The target is thymidine kinase from Mycoplasmatota.

Target sequence: MVKIVTGKINSCKSTKLKKYYDDSLKGDGFIAEKHMQGNFVHYYDLIHLSTGQRIPYIVRNDFYDGKEEIIYQKGPYLFYKSAFDTVEKMVDEFICKNISPIYLDEISLLELEDKGFHKVLKKCLASNMNLCLVVREDLIDKVLNKYQIRKFEFIGD

Starting minibinder: SEEERRARNMSPEEFRNARRQYRILARVIERRRERAAAAGGGEEAESSESNEQYQIMLEKAEVLYRIIRYALRLNQ

Predicted complex (target, then binder):
């Protein structure tokens, strides 16, 4: 079963996924948290749901210090490789320990290009784990088709 | 029918959920149809129309529509 939080860009999808986790306290996973500087985005962290651990995820190129390895770029945003390596390692542990559902935020155009969380998502779908995903509304049909998702339900309000 | 039975036994929370599912599916289906029309109704649009996941969405939406319709009639 795949449960999907959806909506338009900037429709508080990560907050809705967090609330869904908080209401059950079952499973584990990650949400993205935006940090502003003035009127524009500075960076995002991934937040590990069960511990609150912050994992540096995305930085706007203007603020990048040049030190950490960047694996993807999308417009002005640079994606830290270490964030994806960390999520992959932790999701392997969730699957090994039967920690379900697994929460993944930001399933988008990167995954449709076999990037981002594509490998992680394939592992989860090949397992017996339940998933809770955030997917932008205009990408739902493409994501369902790419990953051959047959059992799904929309969650949140 | 099964849909009528579900409608008769549906709690207020279940009804809200059914409407949420239907509303989202309807928008996703509409957006896909608009994308196909913008592509000129050509070969790719037709191939997309026949894919399994699209048919699953259509069937799910139809079932939800009938359940909601029955539930609305029962509450009038």
């Amino acid at each position: 079963m795949v449960k999907i939080v959806t909506g338009k860009i900037n429709s508080c999808k990560s907050t809705k996924l967090k609330k869904y986790y908080d209401d059950s306290l079952k499973g584990d996973g990650f949400i993205a948290e935006k940090h502003m500087q003035g009127n524009f985005v500075h960076y995002y962290d991934l937040i590990h749901l069960s511990t609150g651990q912050r994992i540096p995820y995305i930085v706007r190129n203007d603020f990048y210090d040049g030190k950490e390895e960047i694996i993807y770029q999308k417009g002005p945003y640079l994606f830290y490789k270490s964030a994806f390596d960390t999520v992959e390692k932790m999701v392997d542990e969730f699957i090994c320990k039967n920690i379900s559902p697994i929460y993944l935020d930001e399933i988008s155009l990167l995954e449709l290009e076999d990037k981002g969380f594509h490998k992680v998502l394939k592992k989860c779908l090949a397992s017996n784990m339940n998933l809770c995903l955030v997917v932008r509304e205009d990408l739902i049909d493409k994501v369902l088709n790419k990953y051959q998702i047959r059992k799904f339900e929309f969650i949140g309000d | 029918s099964e849909e009528e039975r579900r409608a008769r036994n549906m709690s207020p929370e279940e009804f809200r959920n059914a409407r949420r599912q239907y509303r989202i599916l309807a928008r996703v289906i509409e957006r896909r149809r608009e994308r196909a029309a913008a592509a000129g109704g050509g070969e790719e649009a037709e191939s997309s129309e026949s894919n399994e996941q699209y048919q699953i969405m259509l069937e799910k939406a139809e079932v939800l529509y009938r359940i909601i319709r029955y539930a609305l009639r029962l509450n009038q």

Every structure and outcome described here was predicted by computation, not measured.

## Step 1: Position 28

Changing binder valine 28 to methionine was strongly disfavored by the calculation. Val28, in helix 2, had rested against the target's Ile140 and Asp141, whereas the variant could not be placed reliably on the target. The longer side chain probably did not fit, and the starting design remained the current lead.

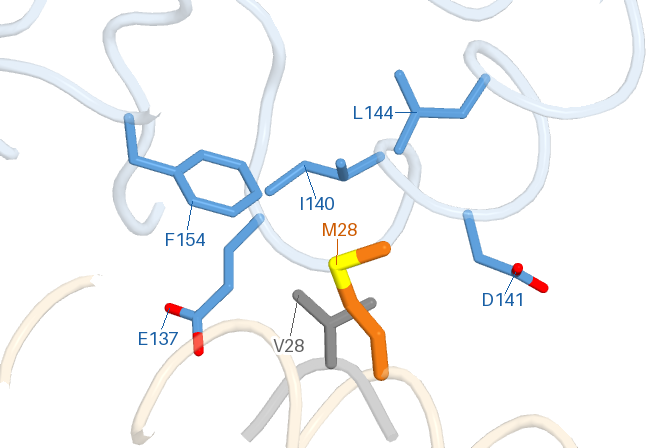
Valine 28 to methionine, with the old side chain in gray, the new in orange and target residues, including Ile140 and Asp141, in blue. The close-ups each come from a single predicted structure, whose polar contacts are dashed; the text goes by what most predictions agree on, which may be fewer bonds.

## Step 2: Position 35

The calculation disfavored arginine 35 to leucine, further along helix 2. Arg35 had formed a salt bridge with target Asp141 and touched target Lys142, while leucine made no lasting contact. The salt bridge was apparently worth more than any repulsion from the nearby lysine.

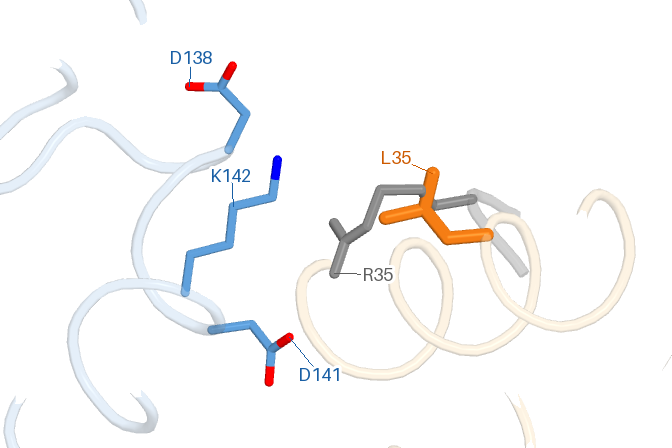
Arginine 35 to leucine, with target Asp138, Asp141 and Lys142.

## Step 3: Position 60

Lysine 60 to glutamate, in helix 3, was disfavored. Lys60 had lain against target Phe152 and hydrogen-bonded to its backbone. Glutamate did neither, and the binder's Ile56 and Met57 also lost touch with target Phe152 and Leu144, respectively. A negative charge may sit poorly beside this hydrophobic patch and the target's Glu153.

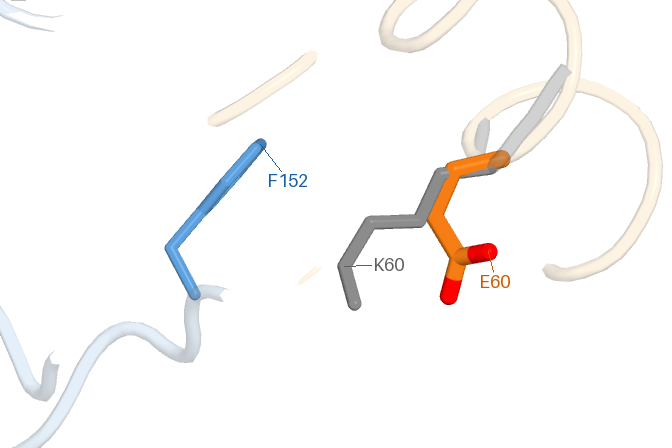
Lysine 60 to glutamate, with target Phe152.

## Step 4: Position 28

Valine 28 to alanine was disfavored by the calculation. Alanine still reached target Ile140 but no longer Asp141. Elsewhere on helix 2, Arg20 let go of target Gly156, and Arg27 no longer lay against target Glu137. Together with the methionine result, this suggests a site that suits a side chain of about valine's size.

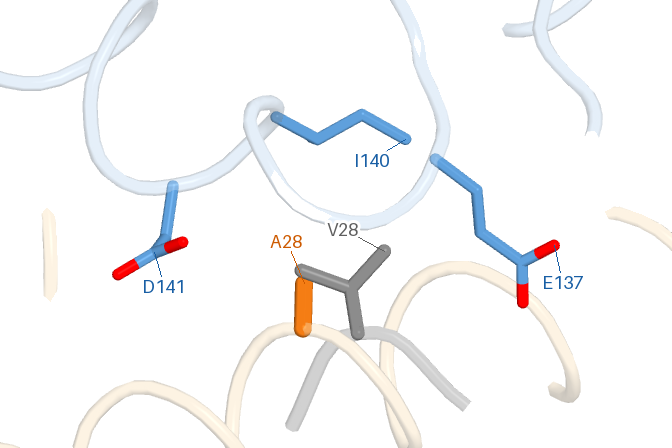
Valine 28 to alanine, with target Glu137, Ile140 and Asp141.

## Step 5: Position 27

Arginine 27 to histidine, in helix 2, came out disfavored. Histidine still touched target Glu137 but, being shorter and mostly neutral, did not keep the salt bridge, which is the likely cost. Hydrogen bonds also rearranged along helix 3, where Ser50 replaced Asn51 as the partner of target Asn145.

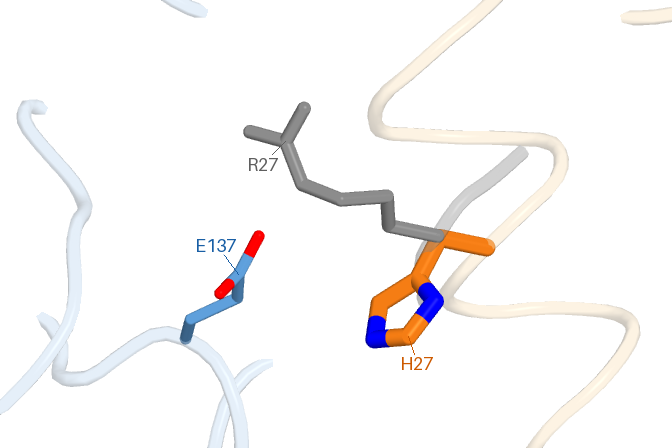
Arginine 27 to histidine, with target Glu137.

## Step 6: Positions 28, 51 and 53

This step combined valine 28 to histidine, asparagine 51 to tyrosine and glutamine 53 to leucine, and the calculation strongly disfavored it. His28 kept target Ile140 but exchanged Asp141 for Glu137. Tyr51 lost the hydrogen bond to target Asn145, and Leu53 lost the one to target Gln148, settling against Asp141, Leu144 and Phe152. The binder's Ile24, Leu25 and Arg27 also shed contacts. No single change can be blamed, and none was kept.

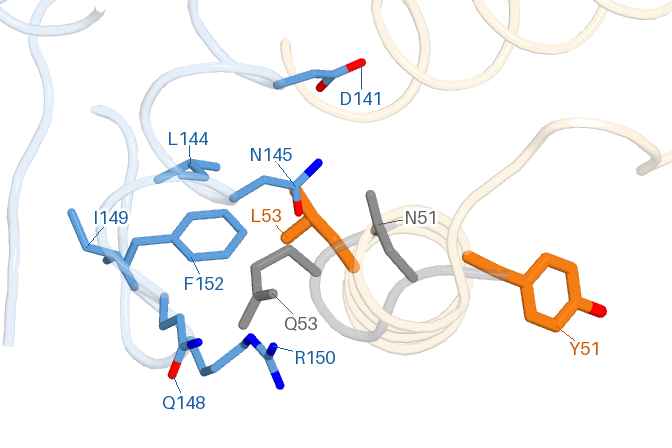
Glutamine 53 to leucine and asparagine 51 to tyrosine, with target residues including Leu144, Asn145, Gln148 and Phe152.

## Step 7: Position 53

Glutamine 53 to proline was favored by the calculation. Proline met the same target residues, Leu144, Asn145 and Gln148, without the hydrogen bond to Gln148, and binder Leu25 lost touch with target Phe152. The contacts therefore do not explain the gain. Proline is often well tolerated near the start of a helix, and its rigid ring may have steadied this end of helix 3. This design became the current lead.

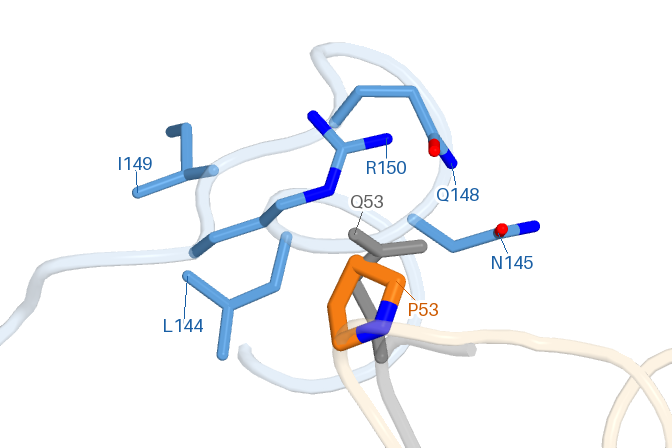
Glutamine 53 to proline, with target residues including Leu144, Asn145 and Gln148.

## Step 8: Positions 20, 52 and 56

Made together, arginine 20 to glutamine, glutamate 52 to methionine and isoleucine 56 to threonine were strongly disfavored. In the current lead, Arg20 hydrogen-bonded to the backbone of target Gly156, Glu52 formed a salt bridge with target Arg150, and Ile56 lay against target Arg150 and Phe152. The variant gave no trustworthy complex, perhaps because both interface helices were disturbed at once.

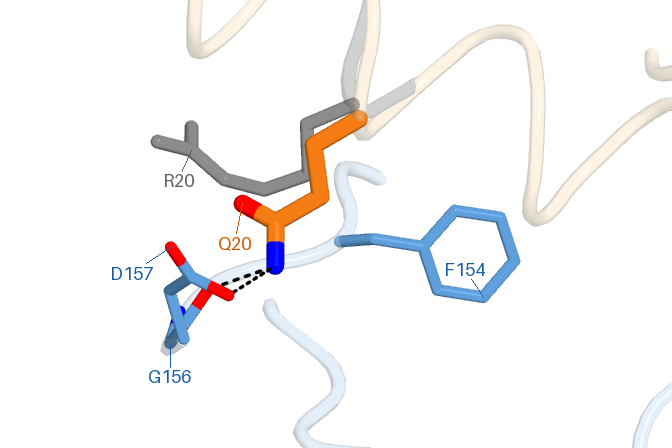
Arginine 20 to glutamine, with target Phe154, Gly156 and Asp157.

## Step 9: Positions 51, 57 and 60

Asparagine 51 to glutamine, methionine 57 to tyrosine and lysine 60 to glutamate were strongly disfavored as a set. Asn51 had only grazed target Asn145, but Met57 had covered target Leu144 and Phe152, with Lys60 also on that phenylalanine. No dependable binding mode emerged. Glu60 had already been disfavored alone, and a bulky tyrosine may have added to the trouble.

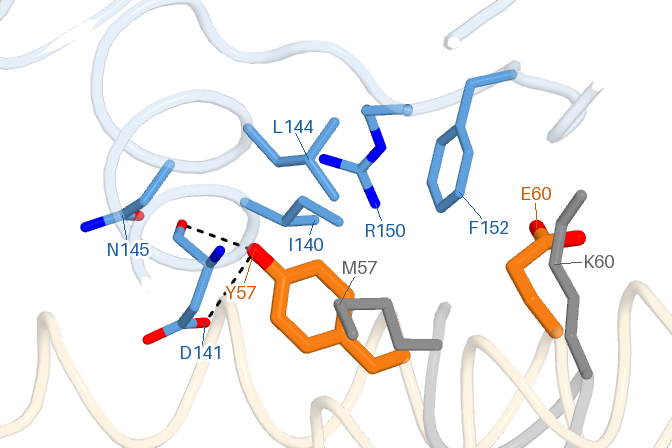
Methionine 57 to tyrosine and lysine 60 to glutamate, with target residues including Leu144 and Phe152.

## Step 10: Position 56

Isoleucine 56 to phenylalanine was disfavored by the calculation. The ring touched the same target residues, Arg150 and Phe152, and binder Leu25 even regained its contact with Phe152. The contacts offer no explanation, though the branched isoleucine may match the surface better.

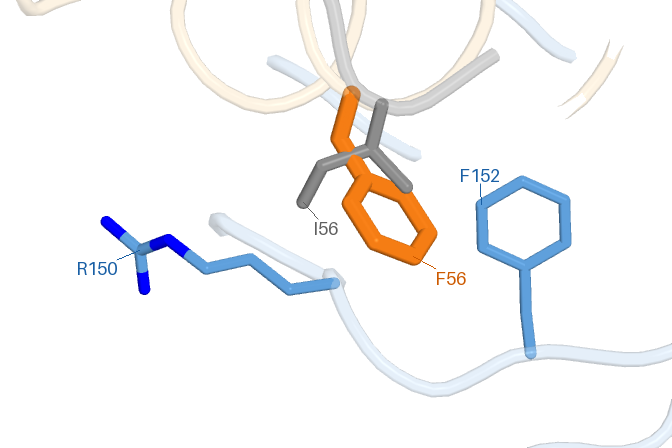
Isoleucine 56 to phenylalanine, with target Arg150 and Phe152.

## Step 11: Position 28

Valine 28 to lysine proved strongly disfavored. Valine had sat against target Ile140 and Asp141, and although lysine might in principle pair with the aspartate, the variant found no convincing position on the target. As with methionine, length was a likely problem, here compounded by a charge beside a hydrophobic residue.

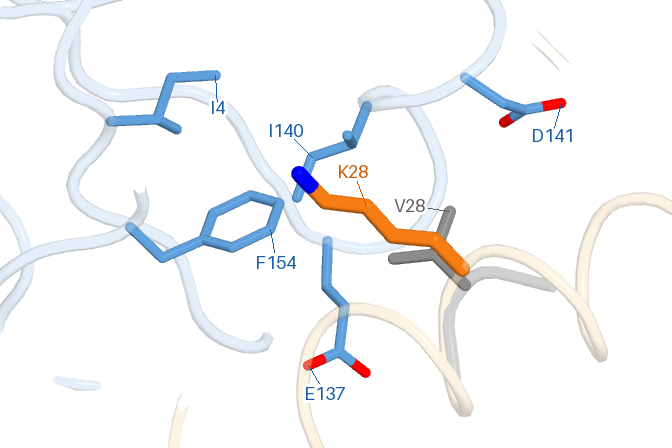
Valine 28 to lysine, with the variant laid onto the earlier design's pose, near target Glu137, Ile140 and Asp141.

## Step 12: Position 60

Lysine 60 to tryptophan was neither favored nor disfavored. Tryptophan gave up the backbone hydrogen bond to target Phe152 but lay against both Phe152 and Glu153. Binder Pro53 added target Ile149, while binder Arg20 traded its hydrogen bond to target Gly156 for contact with Asp157. Gains and losses may have cancelled, and the lysine's hydrogen bond looked dispensable. The current lead kept Lys60.

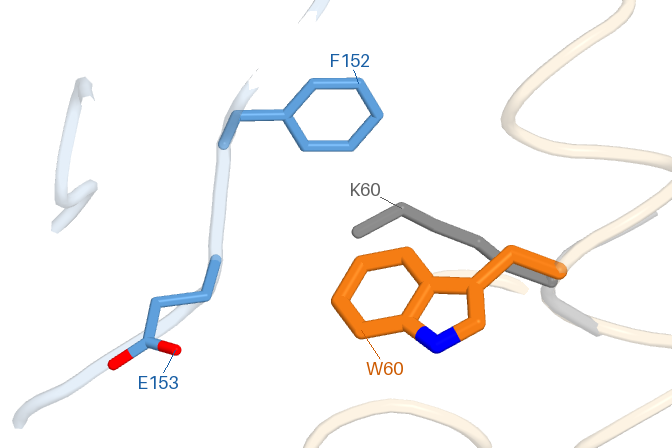
Lysine 60 to tryptophan, with target Phe152 and Glu153.

## Step 13: Position 53

Proline 53 to arginine was strongly disfavored by the calculation. Proline had nestled against target Leu144, Asn145 and Gln148, and with arginine the complex could no longer be modelled with confidence. Since glutamine had been tolerated here, arginine's size and charge probably mattered beyond the loss of the ring.

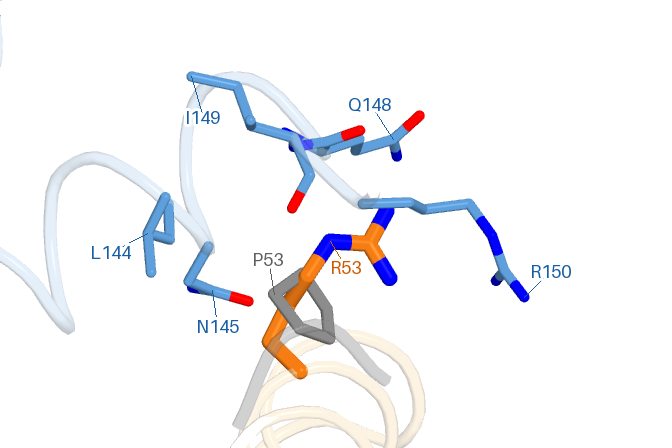
Proline 53 to arginine, with target residues including Leu144, Gln148 and Arg150.

## Step 14: Positions 52, 57 and 60

This step combined glutamate 52 to arginine, methionine 57 to valine and lysine 60 to leucine, and the calculation favored it. Locally, each change gave something up. Arg52 touched target Arg150 without a salt bridge, Val57 kept target Phe152 but lost Leu144, and Leu60 had no persistent partner.

The gains came elsewhere: binder Arg35 hydrogen-bonded to the backbone of target Asp138, Pro53 reached target Ile149, and Tyr54 met target Asp141. The helices may have seated more snugly, but no one change can take the credit. All three were carried forward in the current lead.

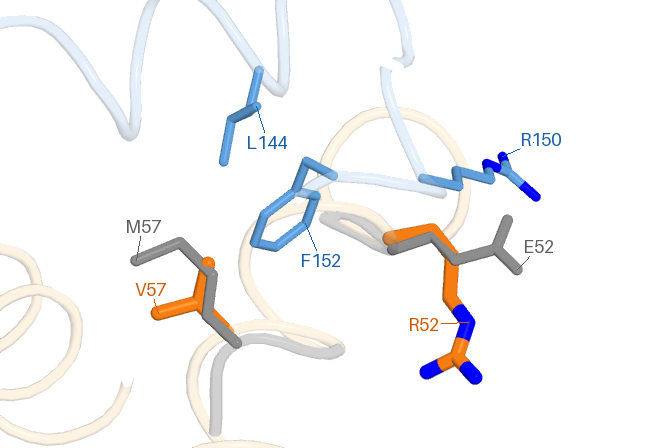
Methionine 57 to valine and glutamate 52 to arginine, with target Leu144, Arg150 and Phe152.

## Step 15: Position 56

Isoleucine 56 to phenylalanine, tried in this new background, was disfavored. The ring kept target Phe152 but lost Arg150, which now had the like charge of binder Arg52 close by. A new hydrogen bond from binder Asn17 to target Glu153, and the return of binder Leu25 to target Phe152, apparently did not compensate.

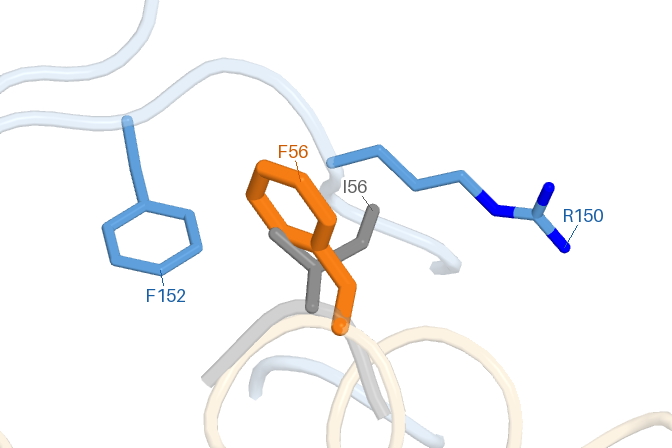
Isoleucine 56 to phenylalanine, beside target Arg150 and Phe152.

## Step 16: Position 49

Glutamate 49 to alanine, early in helix 3, was disfavored by the calculation. Glu49 had formed a salt bridge with target Arg150, whereas alanine only brushed that residue and target Gln148. With Glu52 already gone, the change probably deprived Arg150 of its remaining acidic partner on the binder.

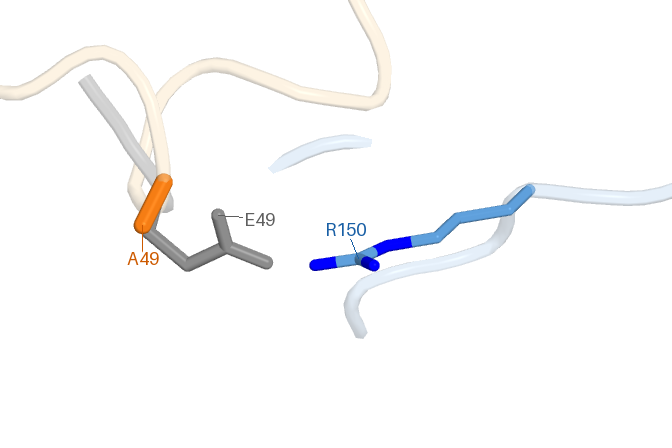
Glutamate 49 to alanine, with target Arg150.

## Step 17: Positions 21, 56 and 63

Glutamine 21 to asparagine, isoleucine 56 to phenylalanine and valine 63 to serine together came out about level with the current lead. The binder shifted, and Phe56 lay away from target Phe152, against Leu144, Asn145, Gln148, Ile149 and Arg150. Asn21 hydrogen-bonded to the target backbone at Phe152 as well as Phe154, while position 63 had no regular partner before or after.

Binder Asn17 engaged target Glu153, and Arg20 moved its hydrogen bond from target Gly156 to Phe154, but Arg35 lost its polar links to target Asp138 and Asp141. This looked like an alternative fit of similar quality, and the changes were not kept.

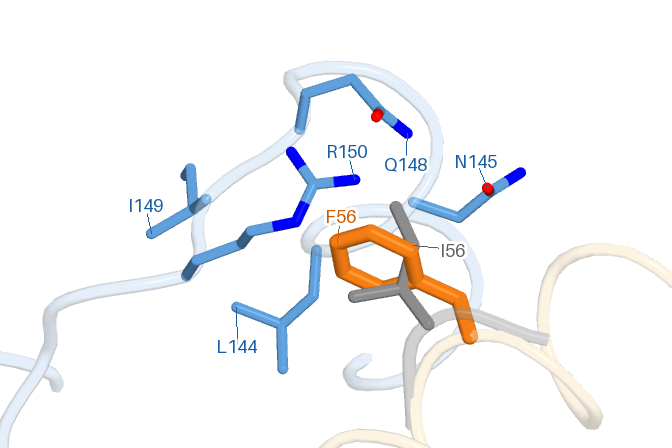
Isoleucine 56 to phenylalanine, with the old binder laid onto the new pose, among target Leu144, Asn145, Gln148, Ile149 and Arg150.

## What the target wants from a binder

The best design overall came from step 14 and was strongly favored over the start. It carried glutamate 52 to arginine, glutamine 53 to proline, methionine 57 to valine and lysine 60 to leucine.

Final sequence: SEEERRARNMSPEEFRNARRQYRILARVIERRRERAAAAGGGEEAESSESNRPYQIVLELAEVLYRIIRYALRLNQ

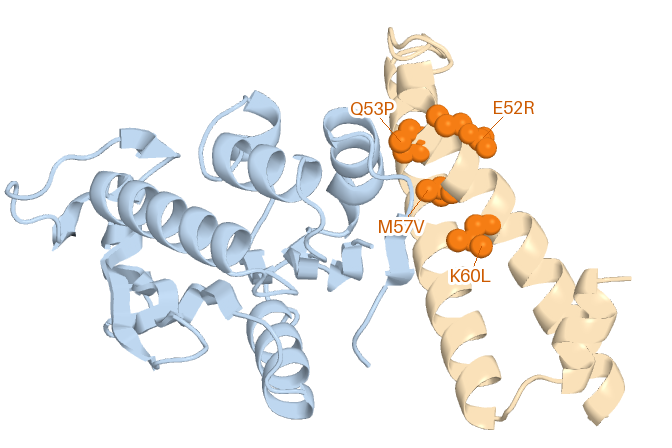
The whole final complex, with the target in pale blue, the binder in pale orange and the side chains that differ from the start as orange spheres.

Two binder helices carried the confidently predicted interface. On helix 2, the predictions favored a compact valine at 28 against target Ile140, and arginines at 27 and 35 to pair with target Glu137 and Asp141. Binder Arg32 also paired with Asp141, Ile24 and Leu25 covered target Phe154, and Arg20 and Gln21 hydrogen-bonded to the target backbone, though none of these was changed alone.

On helix 3, the predictions favored an acidic residue at 49 for target Arg150, proline at 53 against target Leu144, Asn145 and Gln148, and isoleucine at 56 against target Arg150 and Phe152. The binder's Arg52, Val57 and Leu60 were favored as a group, and position 60 tolerated lysine or tryptophan as well.

The predictions argued against lengthening or shrinking residue 28, removing the salt bridges from 27, 35 or 49, and introducing arginine at 53, glutamate at 60 or, as a lone change, phenylalanine at 56.